# Shaping a nanobody against mitochondrial inner membrane protease subunit 2

One arginine stands on a helix at a site otherwise built from strands and loops. It belongs to our target, mitochondrial inner membrane protease subunit 2 from Wallemia ichthyophaga, and the binder is a nanobody. Every structure and change in binding here is computed, not measured.

Target sequence: MKQSVKPLRFLGLLSVSYYFVHNCYSLVSIKGRSMQPSLNPDTNKLSSDILILNKWLPFSHFKHGDIIALRPPDNPNKLAIKRIIGLYGDTINDSYVDRGHCYVQGDETFHSIDSRQYGQISLGTIIGKGIAIVYPFDRLQWLH

Starting nanobody: EVQLVESGGGLVQAGGSLRLSCVASGIWLQAIGPAWYRQPPGNERDWVATISDNNWMLADSVKGRFTVSRDNAKNTLYLQMNSLEPEDTATYYCWDMVNVIWGQGTLVTVSS

Structure prediction before any mutation:
Amino acid sequence: MKQSVKPLRFLGLLSVSYYFVHNCYSLVSIKGRSMQPSLNPDTNKLSSDILILNKWLPFSHFKHGDIIALRPPDNPNKLAIKRIIGLYGDTINDSYVDRGHCYVQGDETFHSIDSRQYGQISLGTIIGKGIAIVYPFDRLQWLH
Amino acid sequence: EVQLVESGGGLVQAGGSLRLSCVASGIWLQAIGPAWYRQPPGNERDWVATISDNNWMLADSVKGRFTVSRDNAKNTLYLQMNSLEPEDTATYYCWDMVNVIWGQGTLVTVSS
Repeated sequence: MKQSVKPLRFLGLLSVSYYFVHNCYSLVSIKGRSMQPSLNPDTNKLSSDILILNKWLPFSHFKHGDIIALRPPDNPNKLAIKRIIGLYGDTINDSYVDRGHCYVQGDETFHSIDSRQYGQISLGTIIGKGIAIVYPFDRLQWLH
Repeated sequence: EVQLVESGGGLVQAGGSLRLSCVASGIWLQAIGPAWYRQPPGNERDWVATISDNNWMLADSVKGRFTVSRDNAKNTLYLQMNSLEPEDTATYYCWDMVNVIWGQGTLVTVSS
């Protein structure tokens, strides 16, 4: 049945668990102004907001207003942070958001390239869901 | 101080119409984020509508019957509800997703 003695299997389970948790969450420094004022609200600050992302996407339930990290269609090598404003079944003006897709927008409309330019995005392009600002400490807060 | 105040709720017969208003004070309603939610009695809050920039978004259950709009001069979000059904009975809440602020709610009751 199991291939190892009990103490060795326990160490293997700890290693797999650590690897899994380590890959399920990340810290990300937010660059740019596309999510102002929600993220990086002070244009003159030298420091950037740091977010913790939940990358456990198969178990996540996306909702309107969620902040997500994604690889945008216009530059797939770049990480972008946007807010979900449309989900499957929603009508956007005269069109629907398709199954397996969402519509995203930056909070700072003049400094964001988002679904207004490239349309709805596949949920498969989403890297993770932002759950909290963890730095700077005077901005410590949950993202909801 | 920052607050959202809903108004326009009440009792209406099925097939009737209501217009809800949400007035923001202490903040500008953002170009993205103002939304309507509703909580039917004994149930969870459900998203109804969002207005973002020049786009309006509606839940499937209210499409064709409800319209969302915004008046930036009055800092007010509107929900026009037509062809009301008893299933639309709920407390309607205004929400600003950017500032994470809820209103206190306005009750809408639709009678048969």

Numbering is sequential along each chain and follows no antibody scheme. Mutations are always in the binder, and each trial builds on the current lead, initially the starting design.

## Trial 1

Problem: With leucine in place of Ile32 in CDR1, is the binder predicted to hold the target as well as before?

Solution: No, it holds less well. Ile32 rests against the target's Ile85, Gln105 and Asp107, while the variant finds no reliable pose. The residues are equal in size, so branching may matter.

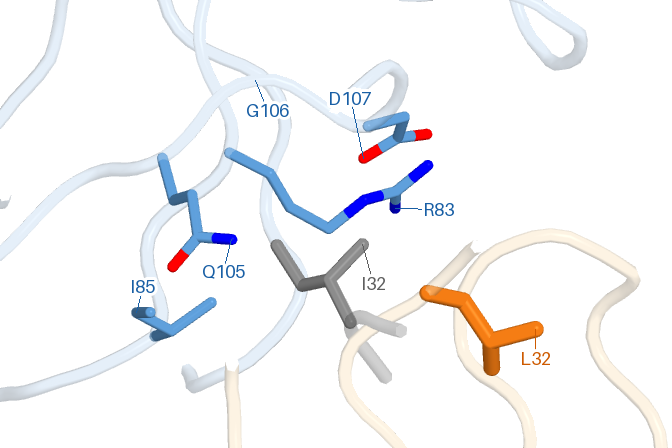
Leucine in place of Ile32 near target Ile85, Gln105 and Asp107, with the old side chain gray, the new orange and the target blue. Throughout, dashed lines are the polar contacts of just the one model drawn; the description keeps to bonds found in a majority of the models.

## Trial 2

Problem: How should a variant with leucine in place of Trp56 (CDR2) and glutamine in place of Val100 (CDR3) rank against the current lead?

Solution: Below it in predicted binding. Trp56 lies against target Asn93 and hydrogen-bonds to it through the backbone, while Val100 touches target His144. The variant's placement is uncertain, and neither mutation can be singled out.

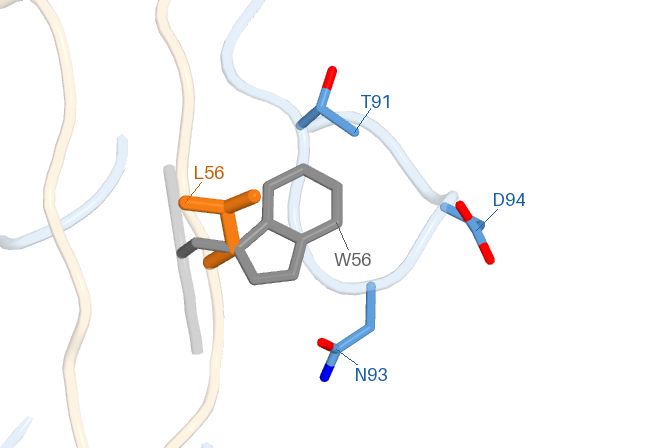
Leucine in place of Trp56, near target Thr91 and Asn93.

## Trial 3

Problem: Is binding lost with alanine in place of Val98 in CDR3?

Solution: Yes, predicted binding declines. Val98 leans on target Asp107, and the variant has no dependable pose. Alanine may be too short to keep that contact.

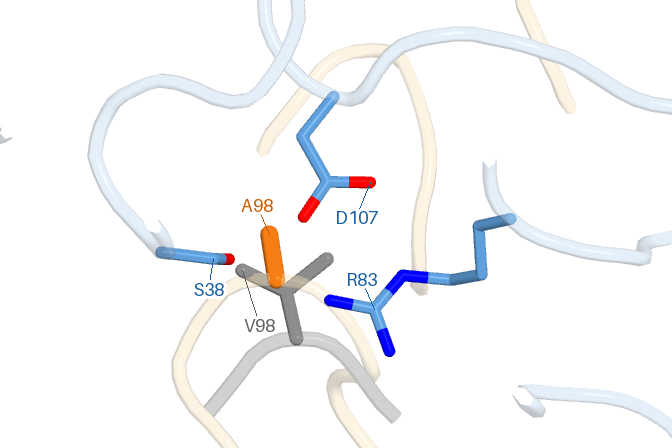
Alanine in place of Val98, near target Arg83 and Asp107.

## Trial 4

Problem: In CDR2, do phenylalanine in place of Ser52 and valine in place of Asn55 hurt or help?

Solution: Together they hurt predicted binding. Ser52 hydrogen-bonds to target Gln105, and Asn55 to target Asn93 and Tyr103. Neither new side chain can make such bonds, but without a trustworthy pose the cause stays open.

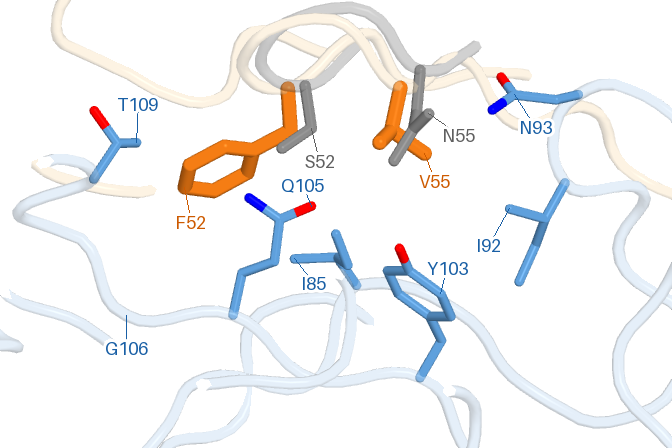
Phenylalanine at 52 and valine at 55, near target Asn93, Tyr103 and Gln105.

## Trial 5

Problem: Assume asparagine in place of Ile32, alanine in place of Trp56 and tryptophan in place of Met97 (CDR3). Is binding predicted to drop?

Solution: Yes, it drops. The original residues meet the target around Ile85, Asn93 and Arg83, respectively. All these patches change at once, and no clear pose emerges.

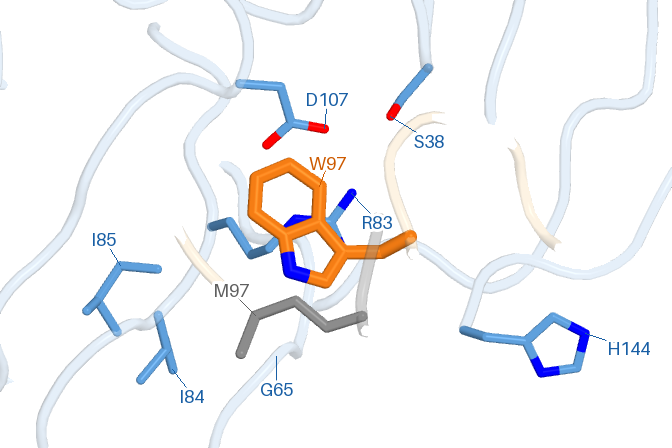
Tryptophan in place of Met97, near target Gly65 and Arg83.

## Trial 6

Problem: With isoleucine in place of Gln30 in CDR1, does the binder hold on as well as before?

Solution: No, its predicted hold is weaker, and its pose is uncertain. Gln30 only grazes target Pro37, so contacts do not explain the loss.

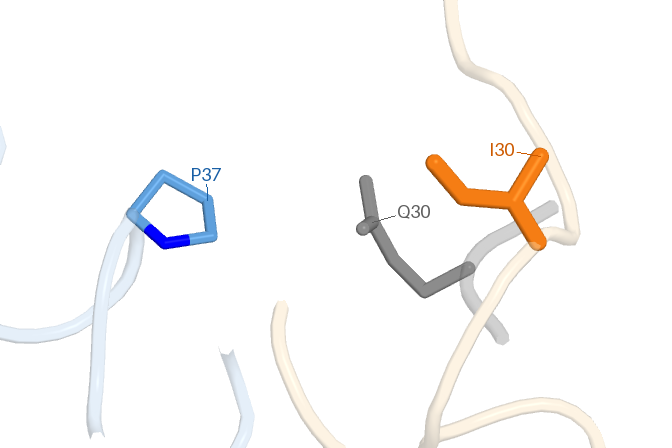
Isoleucine in place of Gln30, overlaid on the current lead's pose near target Pro37.

## Trial 7

Problem: How should a variant with valine in place of Asn55 and alanine in place of Met57, both in CDR2, rank?

Solution: Far above the current lead in predicted binding, and both mutations are kept. Val55 gives up hydrogen bonds to target Asn93 and Tyr103 but nestles against Tyr103 and Arg116, the helical arginine. Met57 presses on target Ile85, Ile92 and Tyr103, whereas Ala57 only skims Ile85, Thr91 and Ile92. Binder Met97 also loses its backbone hydrogen bond to target Arg83.

Valine at 55 also appears in trial 4, so its setting seems to matter. Shrinking residue 57 may let CDR2 settle better, though neither mutation is tested alone.

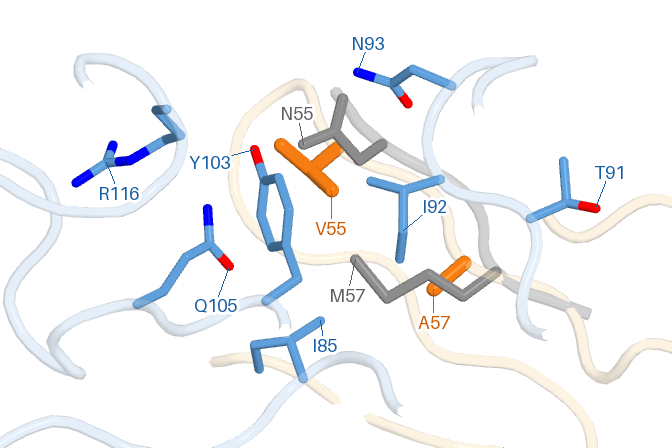
Valine at 55 and alanine at 57, near target Ile85, Tyr103 and Arg116.

## Trial 8

Problem: Is binding lost with leucine in place of Ile32, aspartate in place of Ser52 and lysine in place of Trp56?

Solution: Yes, predicted binding falls sharply, with no reliable pose. Ile32 by now has no steady target contact, while Ser52 and Trp56 still bond to target Gln105 and Asn93. New charges may be costly here, since burying them strips away water.

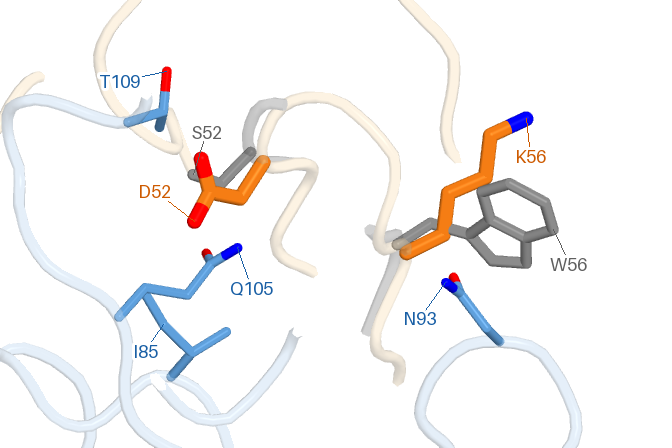
Lysine at 56 and aspartate at 52, overlaid on the current lead's pose near target Asn93 and Gln105.

## Trial 9

Problem: Do phenylalanine in place of Ser52, leucine in place of Trp56 and tyrosine in place of Leu58, all in CDR2, hurt or help?

Solution: They help predicted binding, and all three are carried forward. Where serine offers a hydrogen bond to target Gln105, Phe52 spreads over Ile85, Gln105, Gly106 and Asp107, with a backbone hydrogen bond to Gln105. Leu56 loses tryptophan's packing on target Asn93 but keeps the backbone bonds, and Tyr58 keeps its backbone pairing with target Thr91. The binder's framework Lys63 now rests on Thr91 too.

The ring's broad contact is a plausible source of the gain, though it is not isolated. Phe52 and Leu56 each appear in an earlier losing pair, again suggesting that context matters.

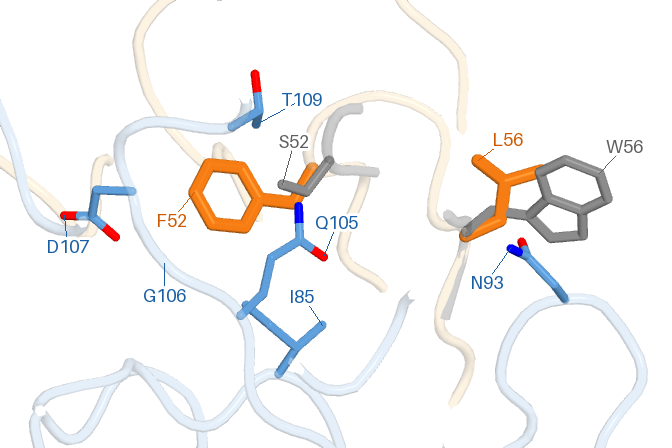
Leucine at 56 and phenylalanine at 52, near target Ile85, Asn93 and Gln105.

## Trial 10

Problem: Assume tryptophan in place of Phe52, glutamine in place of Ala57 and tryptophan in place of Tyr58. Is binding predicted to drop?

Solution: Yes, steeply, and the variant cannot be placed with confidence. Every side chain grows, so crowding is possible, particularly as residues 52 and 57 both face target Ile85.

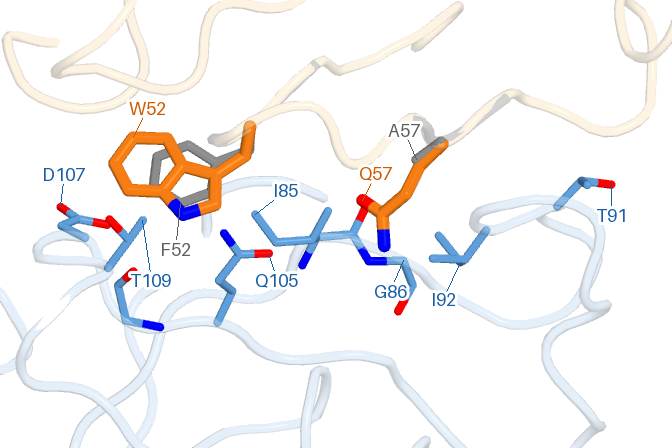
Tryptophan at 52 and glutamine at 57, overlaid on the current lead's pose near target Ile85 and Gln105.

## Trial 11

Problem: With leucine in place of Phe52, leucine in place of Ala57 and arginine in place of Met97, does the binder hold on as well?

Solution: No, it is predicted to hold far less well, with no settled pose. In the current lead, Met97 lies against target Arg83 and Ile85, its backbone bond to Arg83 restored. Charge repulsion there, loss of the ring at 52 or bulk at 57 could each contribute.

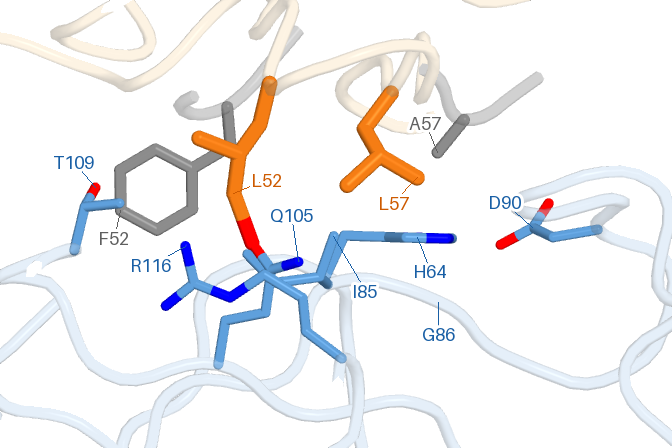
Leucines at 52 and 57, near target Ile85 and Gln105.

## Trial 12

Problem: How should a variant with tyrosine in place of Phe52 and isoleucine in place of Val100 rank?

Solution: Far below the current lead in predicted binding. Tyr52 gains contact with target Thr109 and a hydrogen bond to the Asp107 backbone, but loses Gly106 and the backbone bond to Gln105. Ile100 reaches target Leu143 as well as His144. These exchanges do not explain so large a fall.

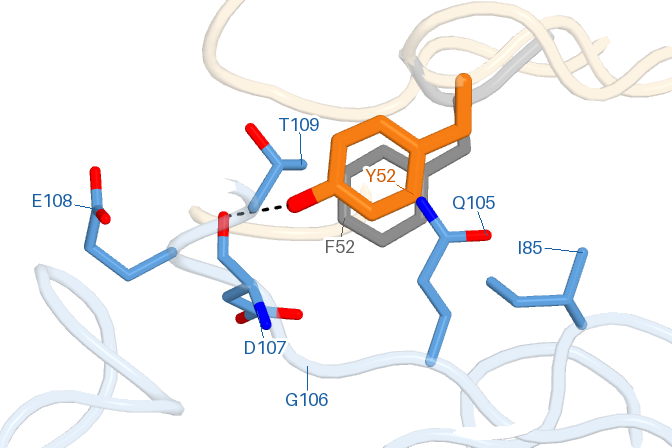
Tyrosine in place of Phe52, near target Gln105, Asp107 and Thr109.

## Trial 13

Problem: Is binding lost with tyrosine in place of Asn54, phenylalanine in place of Tyr58 and leucine in place of Ala59, all in CDR2?

Solution: Yes, predicted binding declines. Residue 54 trades a light touch on target Asn93 for packing on Arg116. Phe58 keeps the backbone pairing with target Thr91, and residue 59 still just brushes Asp90. The contacts reveal no clear cause.

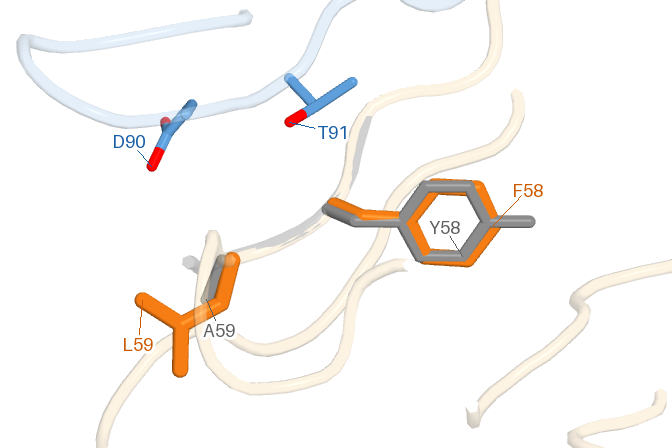
Phenylalanine at 58 and leucine at 59, near target Asp90 and Thr91.

## Trial 14

Problem: Do valine in place of Ala57 and tryptophan in place of Met97 hurt or help?

Solution: Neither, as predicted binding is about level, and the current lead stays. Val57 sits more firmly than alanine, against target Ile85, Asp90 and Ile92, and binder Val55 now reaches Ile85. Trp97 adds target His64 and Gly65 to its contacts but loses the backbone bond to Arg83. Gains and losses may cancel.

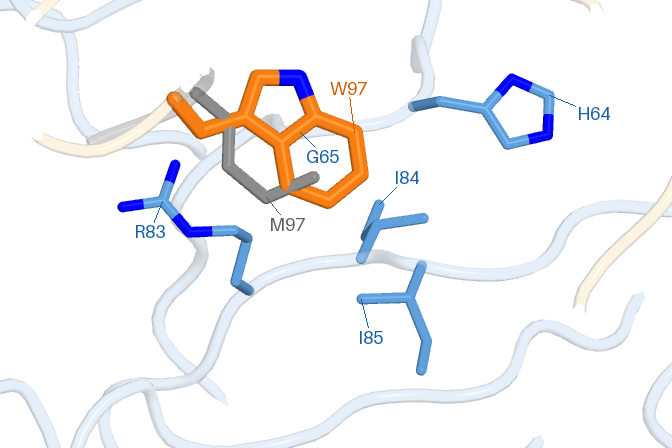
Tryptophan in place of Met97, near target His64, Arg83 and Ile85.

## Trial 15

Problem: Assume tyrosine in place of Phe52, isoleucine in place of Val55 and valine in place of Ala57. Is binding predicted to drop?

Solution: Yes, by a wide margin, and no convincing pose remains. Val57 is tolerated in trial 14, while Tyr52 recurs from trial 12. That casts suspicion on burying a hydroxyl near target Ile85, though Ile55 could also crowd target Tyr103 and Arg116.

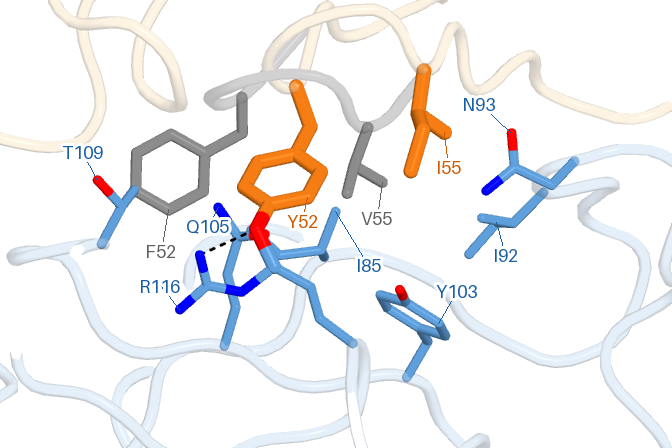
Tyrosine at 52 and isoleucine at 55, near target Tyr103, Gln105 and Arg116.

## Trial 16

Problem: With glutamine in place of Val100, does the binder hold on as well as before?

Solution: Yes, and it is predicted to hold even better, so Gln100 is kept. Valine touches only target His144. Glutamine lies along Leu143 and His144 and hydrogen-bonds to the His144 backbone, so its reach and amide tip appear to suit the end of the target chain. Binder Phe52 also gains contact with target Thr109, and binder Asn54 a backbone hydrogen bond to target Asn93.

Here the mutation stands alone and earns the credit. Its loss in trial 2 comes with another mutation and a different CDR2.

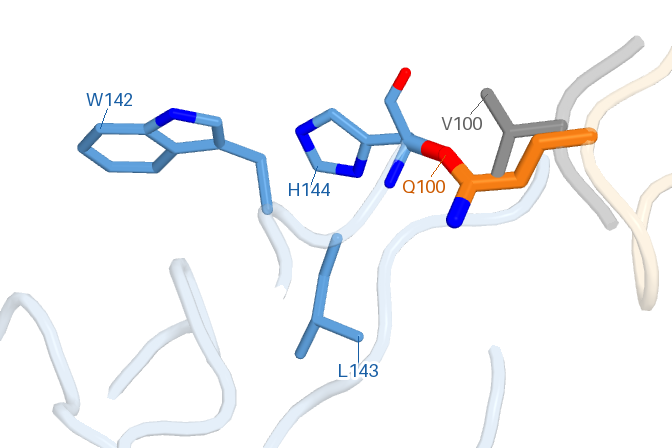
Glutamine in place of Val100, near target Leu143 and His144.

## Trial 17

Problem: How should a variant with aspartate in place of Asn54 and phenylalanine in place of Met97 rank?

Solution: About level with the current lead in predicted binding, so neither is adopted. Asp54 loses the backbone bond to target Asn93. Phe97 keeps packing on target Arg83 and gains His64 and Gly65, but gives up Ile85 and the backbone bond to Arg83. Again, an aromatic ring at 97 comes with no net gain.

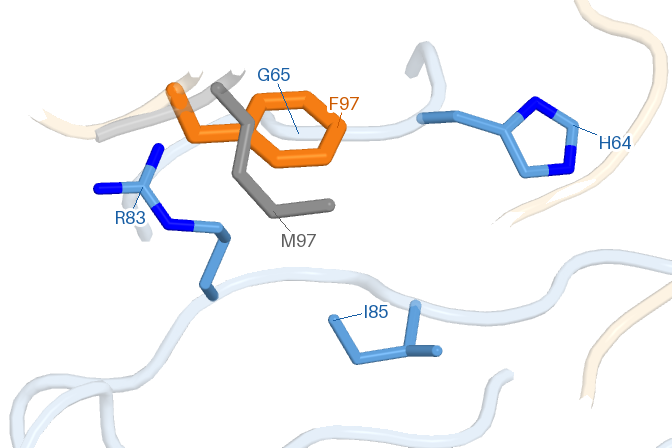
Phenylalanine in place of Met97, near target His64, Gly65 and Arg83.

## What this target wants

The best design is the one from trial 16, carrying Phe52, Val55, Leu56, Ala57, Tyr58 and Gln100. It is predicted to bind far better than the start, with moderate confidence in the modelled interface.

Final nanobody: EVQLVESGGGLVQAGGSLRLSCVASGIWLQAIGPAWYRQPPGNERDWVATIFDNVLAYADSVKGRFTVSRDNAKNTLYLQMNSLEPEDTATYYCWDMVNQIWGQGTLVTVSS

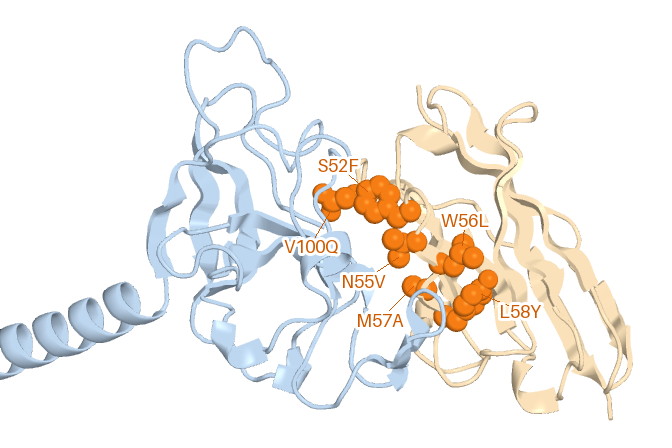
The final complex, with the target pale blue, the binder pale orange and side chains that differ from the start as orange spheres.

The predictions favor an interface centered on CDR2. They prefer phenylalanine at 52 over target Ile85 and Gln105, valine at 55 against Tyr103 and Arg116, and a small side chain at 57. Binder residues 56 and 58 hold target Asn93 and Thr91 through backbone bonds, so their side-chain needs are less clear. The binder's Asp53 salt bridge to target Arg116 and its Trp47 packing on target His64 and Asp90 persist, though neither is tested.

In CDR3, the predictions favor glutamine at 100 for the target's His144 backbone, and accept methionine or an aromatic at 97 beside Arg83. On the starting design, they also prefer to keep Gln30, Ile32 and Val98.

They disfavor combinations with tyrosine, tryptophan, leucine or aspartate at 52, anything larger than valine at 57, lysine at 56 or arginine at 97, although none of these is tested alone.